Client: The target is the Plasmodium DNA/RNA-binding protein Alba-like domain-containing protein: MYLKTNEEVYYEIIISIKARHTIQKYVDECIEKMKIGKVKITGRQYAISKAFSVLEVLKEKTKHLEYYIKYNNLTVTGPDRRKLLEINIYISSKN

The starting nanobody, numbered sequentially like the target, is: EVQLVESGGGLVQAGGSLGLSCSASGLISGIIIMGWYRQAPGKQREFVARIILNHFKEYADTVKGRFTISRDNAKNTVYLQMNSLKPEDTAVYYCSSLTLDADLYWGQGTLVTVSS

Predicted starting complex, target first:
């Protein structure tokens, strides 16, 4: 068991809206990495819907999937100082 | 750039049911999260329920099992079905939306009164 007292270590998967990066490809990566440790799926702006599609497929393929969701407002540095919504889905498999 | 309008508030007896709706208009294509908050007289506004896209729902512990949130994307409307109402559910209920640019919008509120 790998444990840190004041931070958790996750394998982060950042979802891309590009069609070449398929939902099934992300699902396969999530399943593989969950064998090793905890996984964090990150969706920003337009990628958020795709991140939840990945989660829905994982729920179908993985028994006893545990997950929780966090939301962040990210400030993009630059002349406009734009904000964007980031959603993080933390997943792990019981057993 | 998003306008939210709540409806469905009113007076209801304890143990009864009431449905709220919230219609979104304006630049609605970017809305990710819609939800409900409530504020009783003299109290702070508190979270009630939210729906992320059309799938993931979260509830305050005080309403879990009694309230159900749902969303109709075609109408850009979110609903709150409130069952087994209690006098402590009396509050002004506010609709909220959060966009992909992290902009937060509020409606004007709708009053729900639950009599004992």
């Amino acid at each position: 068991m790998y444990l840190k007292t004041n931070e958790e270590v996750y394998y982060e998967i950042i979802i891309s809206i590009k069609a070449r990066h398929t939902i099934q490809k992300y699902v396969d990566e999530c399943i593989e990495k969950m064998k090793i440790g905890k996984v964090k799926i990150t969706g920003r702006q337009y990628a958020i819907s795709k991140a939840f599609s990945v989660l829905e497929v994982l729920k179908e393929k993985t028994k006893h999937l545990e997950y929780y969701i966090k939301y962040n407002n990210l400030t993009v540095t630059g002349p406009d100082r734009r904000k964007l919504l980031e959603i993080n889905i933390y997943i792990s498999s019981k057993n | 750039e998003v306008q939210l309008v709540e409806s469905g508030g009113g007076l209801v007896q304890a143990g009864g049911s009431l449905g709220l709706s919230c219609s979104a208009s304006g630049l609605i294509s970017g809305i990710i999260i819609m939800g409900w908050y409530r504020q009783a007289p003299g109290k702070q506004r508190e979270f009630v329920a939210r729906i992320i896209l059309n799938h993931f729902k979260e509830y305050a512990d005080t309403v879990k099992g009694r309230f159900t949130i749902s969303r109709d994307n075609a109408k850009n409307t979110v609903y709150l079905q409130m069952n087994s109402l209690k006098p402590e559910d009396t509050a002004v209920y506010y609709c909220s939306s959060l966009t992909l640019d992290a902009d937060l919008y509020w409606g004007q509120g709708t009053l729900v009164t639950v009599s004992s």

Consultant: All structures and outcomes here are computed predictions, untested by experiment.

Client: The first mutant has asparagine in place of the nanobody's Ile33, which touches target Tyr71, and tyrosine in place of Phe56, which touches target Phe52, Leu55, Glu56, Tyr67 and Ile69. What happens?

Consultant: Predicted binding is reduced, so the starting design remains our reference. No reliable pose emerges, and neither mutation can be blamed alone.

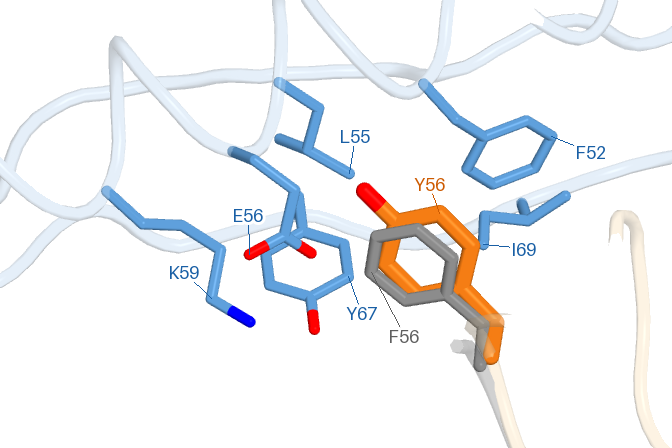
Tyrosine in place of Phe56 near target Phe52 and Tyr67, with the old side chain gray, the new orange and target residues blue. In every panel, a dashed line is a polar contact in that particular model; the text counts only contacts that most of the models share.

Client: What about valine in place of Leu100? That CDR3 leucine lies against target Gln45 and Tyr46 and shares a backbone hydrogen bond with target Leu85.

Consultant: The modelled interaction gets stronger, and this becomes the reference. The contacts are the same, but valine's preference for an extended backbone may support the pairing with the target's strand.

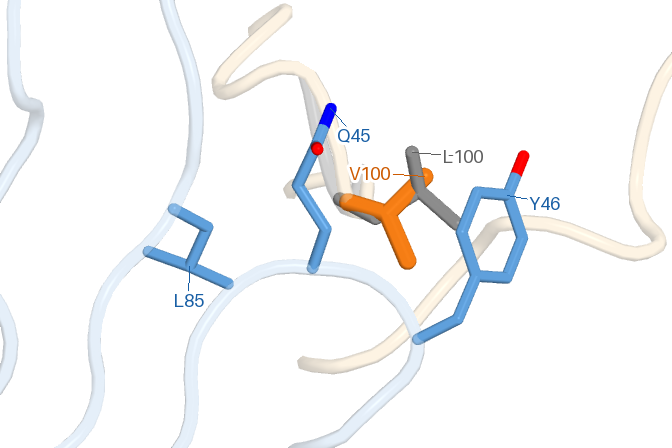
Valine in place of Leu100, with target Gln45, Tyr46 and Leu85.

Client: And leucine in place of Phe56, in CDR2, whose ring now rests on target Tyr67 and Ile69?

Consultant: That is computed to be unfavorable. Leucine reaches only Ile69, suggesting that it covers this strand less well than the ring.

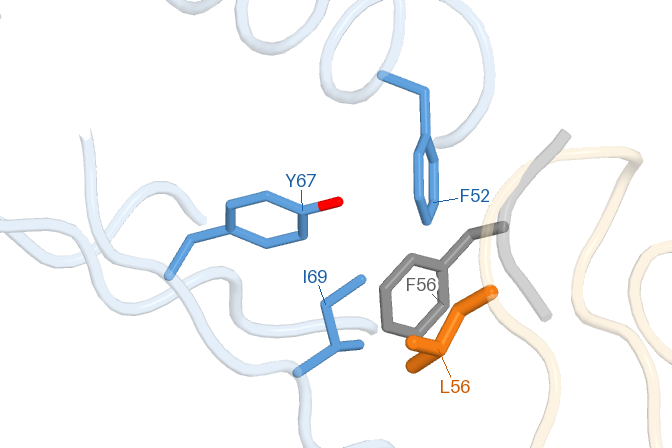
Leucine in place of Phe56, with target Phe52, Tyr67 and Ile69.

Client: Leu53 in CDR2 meets Ser49 and Phe52 on a target helix. How does tryptophan in place of Leu53 fare?

Consultant: It is expected to enhance affinity and joins the reference. Tryptophan keeps both partners, perhaps covering them more fully. Elsewhere, binder Ile32 gains target Ile87, and binder Ile52 trades target Phe52 for Ile69.

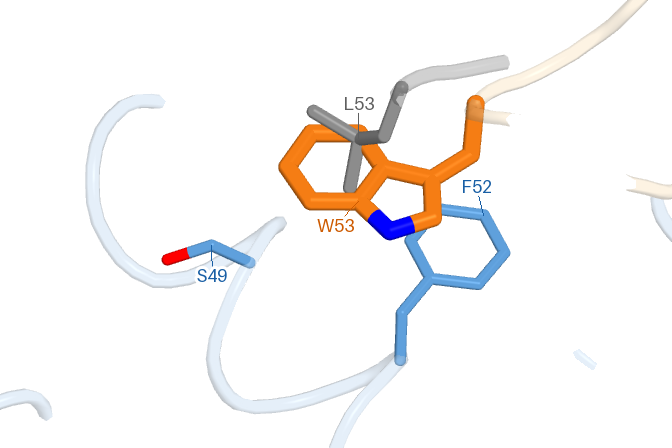
Tryptophan in place of Leu53, with target Ser49 and Phe52.

Client: What about tyrosine in place of Ile33, the CDR1 residue against target Tyr71?

Consultant: Predicted binding is sharply reduced, with no dependable placement of the nanobody. The ring may be too bulky there.

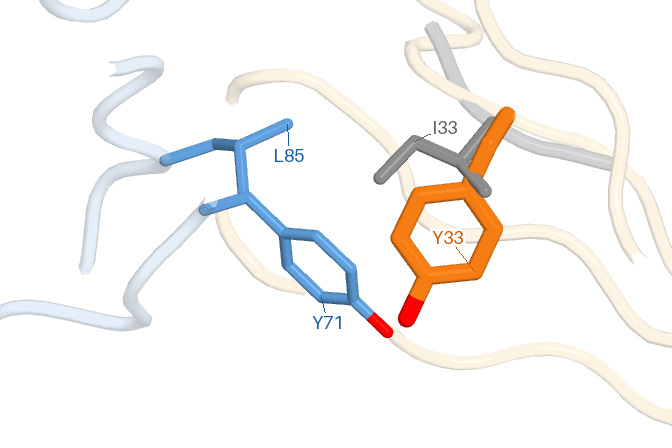
Tyrosine in place of Ile33, with target Tyr71 and Leu85.

Client: And isoleucine in place of Thr99, a CDR3 residue that only grazes target Leu85?

Consultant: The modelled interaction gets much weaker, and the pose becomes uncertain. So faint a contact doesn't explain this; threonine may help shape the loop.

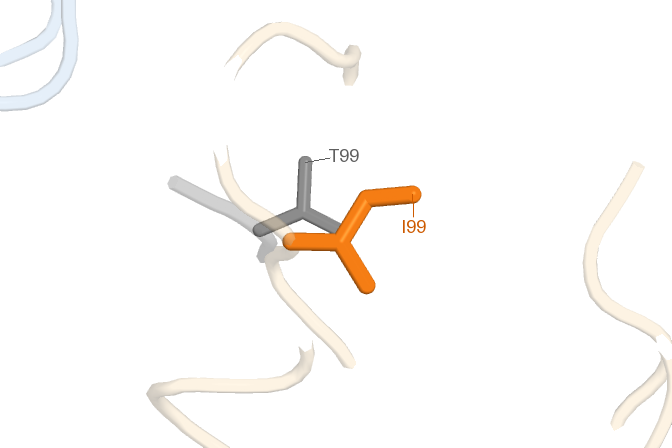
Isoleucine in place of the binder's Thr99.

Client: Ile32 in CDR1 nestles against target Ile48, Leu85 and Ile87. What does leucine in place of Ile32 do?

Consultant: It is computed to be strongly unfavorable, leaving no convincing complex. The two side chains are the same size, so where they branch probably matters.

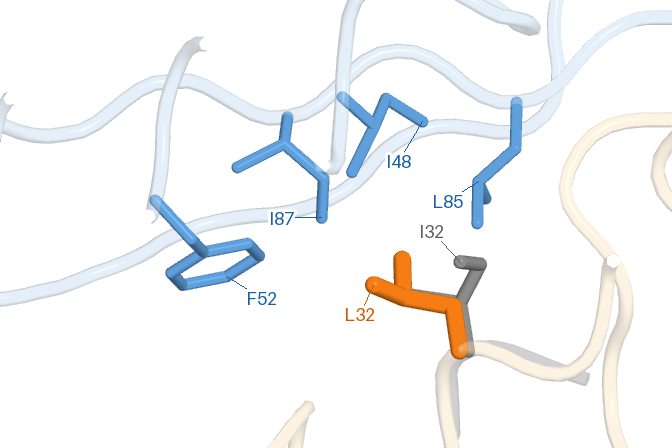
Leucine in place of Ile32, with target Ile48, Leu85 and Ile87.

Client: How about tyrosine in place of Leu98, in CDR3, which contacts target Tyr71 and Leu85?

Consultant: Expected affinity falls steeply, and the nanobody has no clear position. A longer, rigid side chain with a polar tip may not fit against these strand residues.

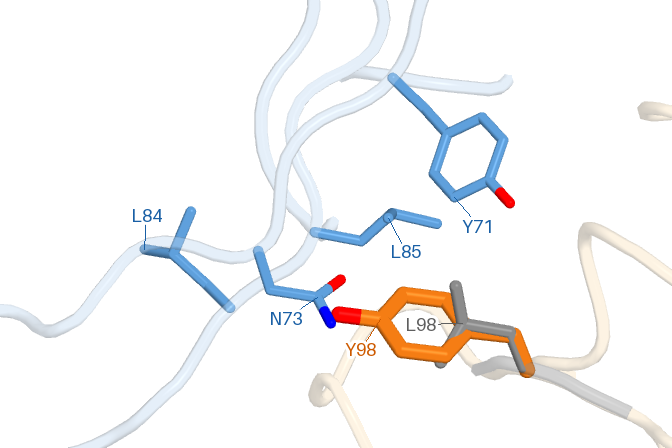
Tyrosine in place of Leu98, with target Tyr71, Asn73 and Leu85.

Client: In the current reference, binder Phe56 touches only target Ile69. What does leucine in place of Phe56 do here?

Consultant: Predicted binding is greatly reduced, this time without a trustworthy pose. The ring seems to matter more than its contacts suggest.

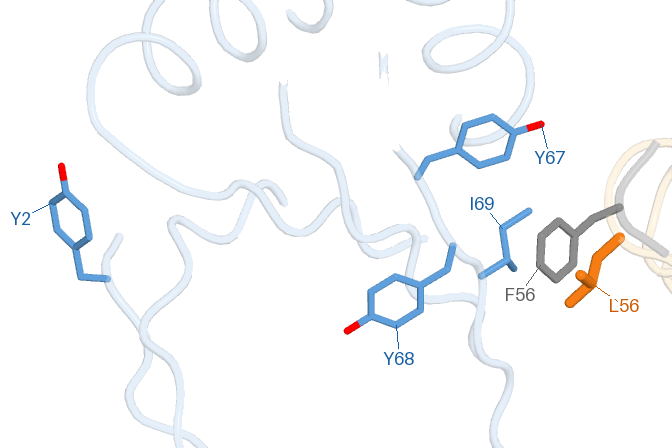
Leucine in place of Phe56, with target Tyr67, Tyr68 and Ile69.

Client: The next mutant has valine in place of Ile32, against target Ile48, Leu85 and Ile87, and asparagine in place of Asp101, which hydrogen-bonds from CDR3 to target Gln45.

Consultant: Together they are computed to be favorable, and both enter the reference. The contacts persist, so they don't explain the gain. Valine keeps isoleucine's branching at the beta carbon, and asparagine drops a charge while keeping the hydrogen bond. Either mutation could be responsible.

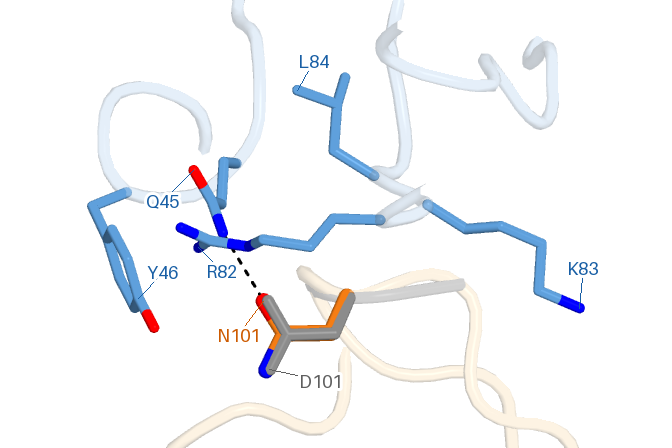
Asparagine in place of Asp101, with target Gln45, Tyr46 and Lys83.

Client: And tyrosine in place of Asn101, that partner of target Gln45?

Consultant: The modelled interaction gets weaker. Tyrosine lies against target Gln45 and Tyr46, and its hydrogen bond goes to Tyr46. The added packing may not make up for losing the bond to Gln45.

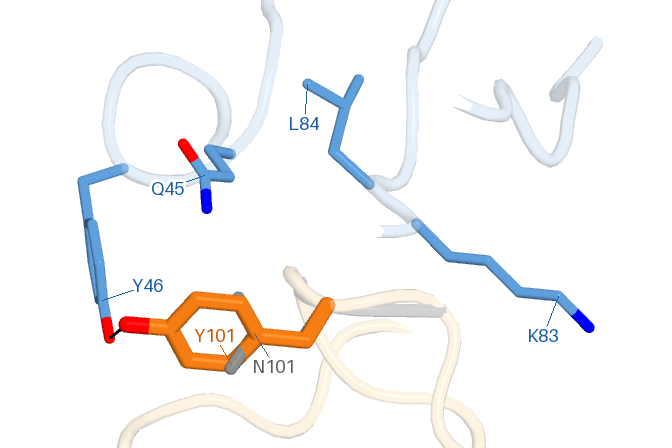
Tyrosine in place of Asn101, with target Gln45 and Tyr46.

Client: What about proline in place of Ile33, beside target Tyr71?

Consultant: That is expected to reduce affinity severely, and no reliable arrangement appears. Proline may distort the backbone as well as remove isoleucine's packing.

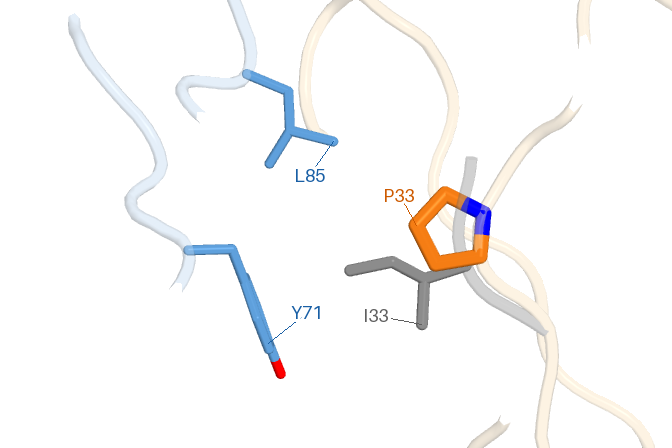
Proline in place of Ile33, with target Tyr71 and Leu85.

Client: Binder Val100 touches target Gln45 and Tyr46 and pairs with the backbone of target Leu85. What happens with phenylalanine in place of Val100?

Consultant: Predicted binding is essentially unchanged, so valine stays. Phenylalanine makes the same contacts, which suggests there is room for a ring but little to gain from it.

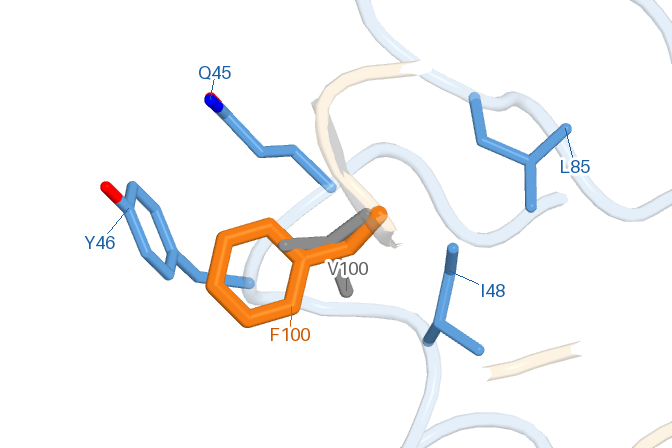
Phenylalanine in place of Val100, with target Gln45, Tyr46 and Leu85.

Client: And proline in place of Val100, starting from those same contacts?

Consultant: The modelled interaction gets far weaker. Yet the packing and backbone bond remain, and binder Asn101 gains a hydrogen bond to target Tyr46. The contacts don't account for the loss; strain in the loop might.

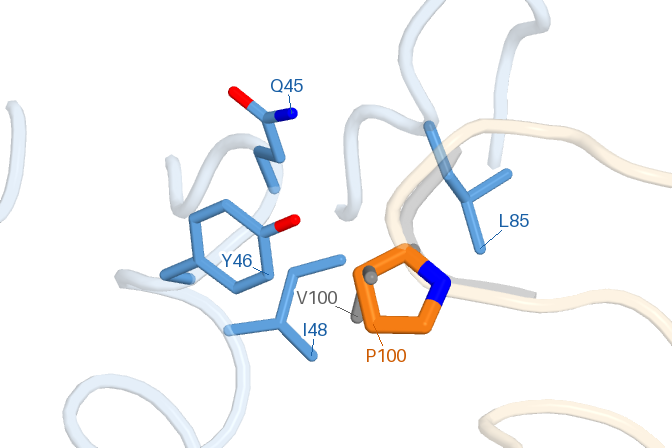
Proline in place of Val100, with target Gln45, Tyr46 and Leu85.

Client: What about methionine in place of Phe56, now against target Tyr68 and Ile69, together with tyrosine in place of Thr99, which brushes target Leu85?

Consultant: The pair is computed to be highly unfavorable, with no settled pose. Both positions have already proved sensitive, so either mutation could be at fault.

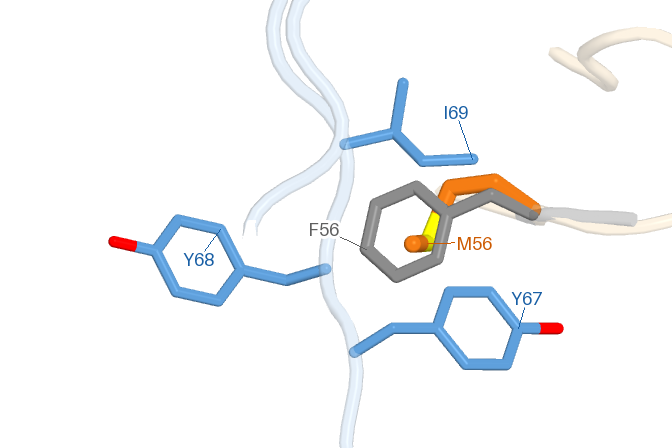
Methionine in place of Phe56, with target Tyr67, Tyr68 and Ile69.

Client: And tryptophan in place of Val32, which sits on target Ile48, Leu85 and Ile87?

Consultant: Predicted binding drops sharply, and the complex is poorly defined. Tryptophan probably overfills this hydrophobic patch.

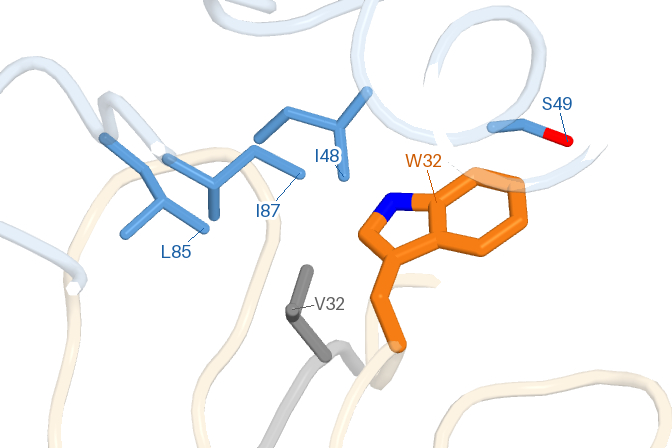
Tryptophan in place of Val32, with target Ile48, Leu85 and Ile87.

Client: How does phenylalanine in place of Ile33 fare at the contact with target Tyr71?

Consultant: It is expected to reduce affinity greatly, again without a credible pose. Since phenylalanine lacks tyrosine's hydroxyl, the bulk or shape of the ring is the likelier problem for both.

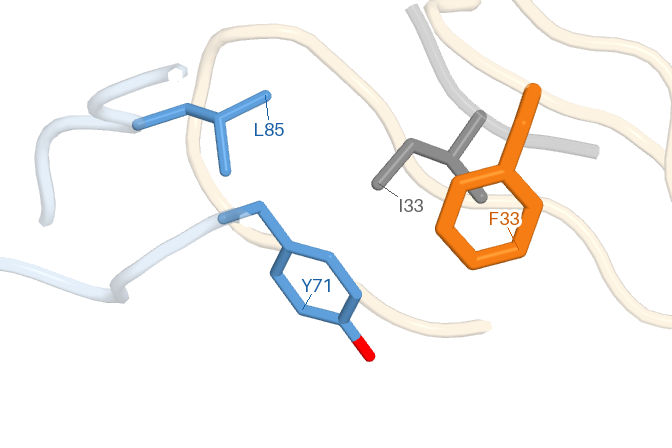
Phenylalanine in place of Ile33, with target Tyr71 and Leu85.

Client: What about isoleucine in place of Val32, on target Ile48, Leu85 and Ile87, with valine in place of Ile52, which reaches from CDR2 to target Ile69 and Tyr71?

Consultant: The modelled interaction gets much weaker. Binder Ile32 keeps the same partners, but Val52 leaves the strand for target Phe52. Binder His55 loses target Phe52, while binder Phe56 gains target Tyr67. Shortening residue 52 may unsettle CDR2, though no mutant tests it alone.

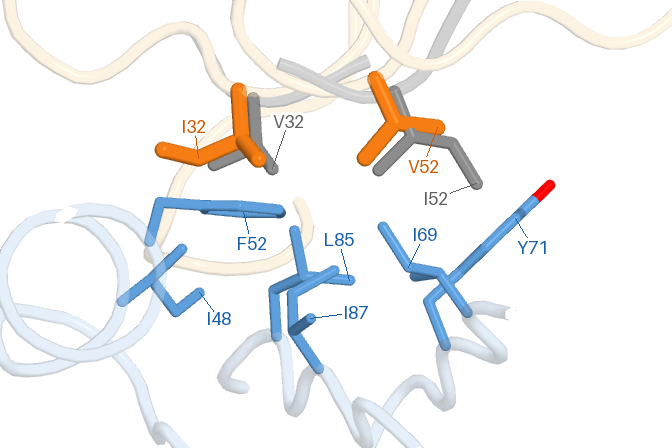
Isoleucine in place of Val32 and valine in place of Ile52, with target Ile48, Phe52, Ile69 and Tyr71.

Client: Which design is best overall?

Consultant: The one with Val32, Trp53, Val100 and Asn101. Its predicted binding is greatly improved over the start, though confidence in the interface is only moderate. Its sequence is: EVQLVESGGGLVQAGGSLGLSCSASGLISGIVIMGWYRQAPGKQREFVARIIWNHFKEYADTVKGRFTISRDNAKNTVYLQMNSLKPEDTAVYYCSSLTVNADLYWGQGTLVTVSS

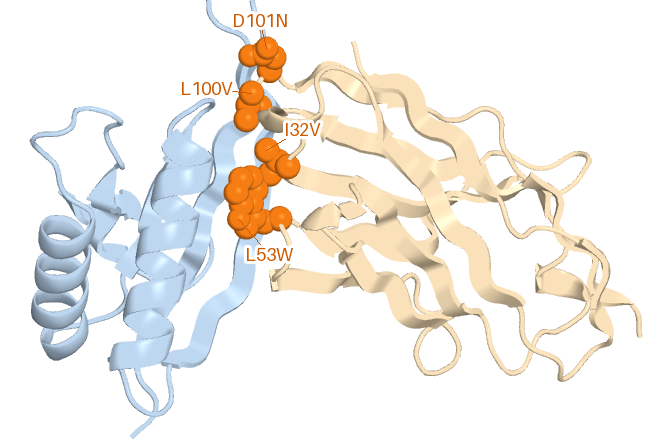
The final complex, with the target pale blue, the binder pale orange and side chains that differ from the start as orange spheres.

Client: So what does this target want from a binder?

Consultant: The predictions favor closely fitting aliphatic side chains against the target's strands and the adjoining helix. That means a compact, beta-branched residue at binder position 32 for target Ile48, Leu85 and Ile87, with the binder's Ile33, Ile52 and Leu98 gathered around target Tyr71.

In CDR2 they favor aromatics: Trp53 on target Ser49 and Phe52, and Phe56 on target Tyr68 and Ile69. Binder Arg50 and His55 add hydrogen bonds to target Tyr71 and Glu56 respectively, although no mutant probes them.

In CDR3 they favor keeping Thr99, having valine or phenylalanine at 100, where the backbone pairs with target Leu85, and placing a small polar residue at 101 to bond with target Gln45.

They disfavor aromatic rings at binder positions 32, 33 and 98, proline at 33 or 100, leucine at 32 or 56, isoleucine at 99 and tyrosine at 101. Fit appears to count for more than added bulk or extra contacts.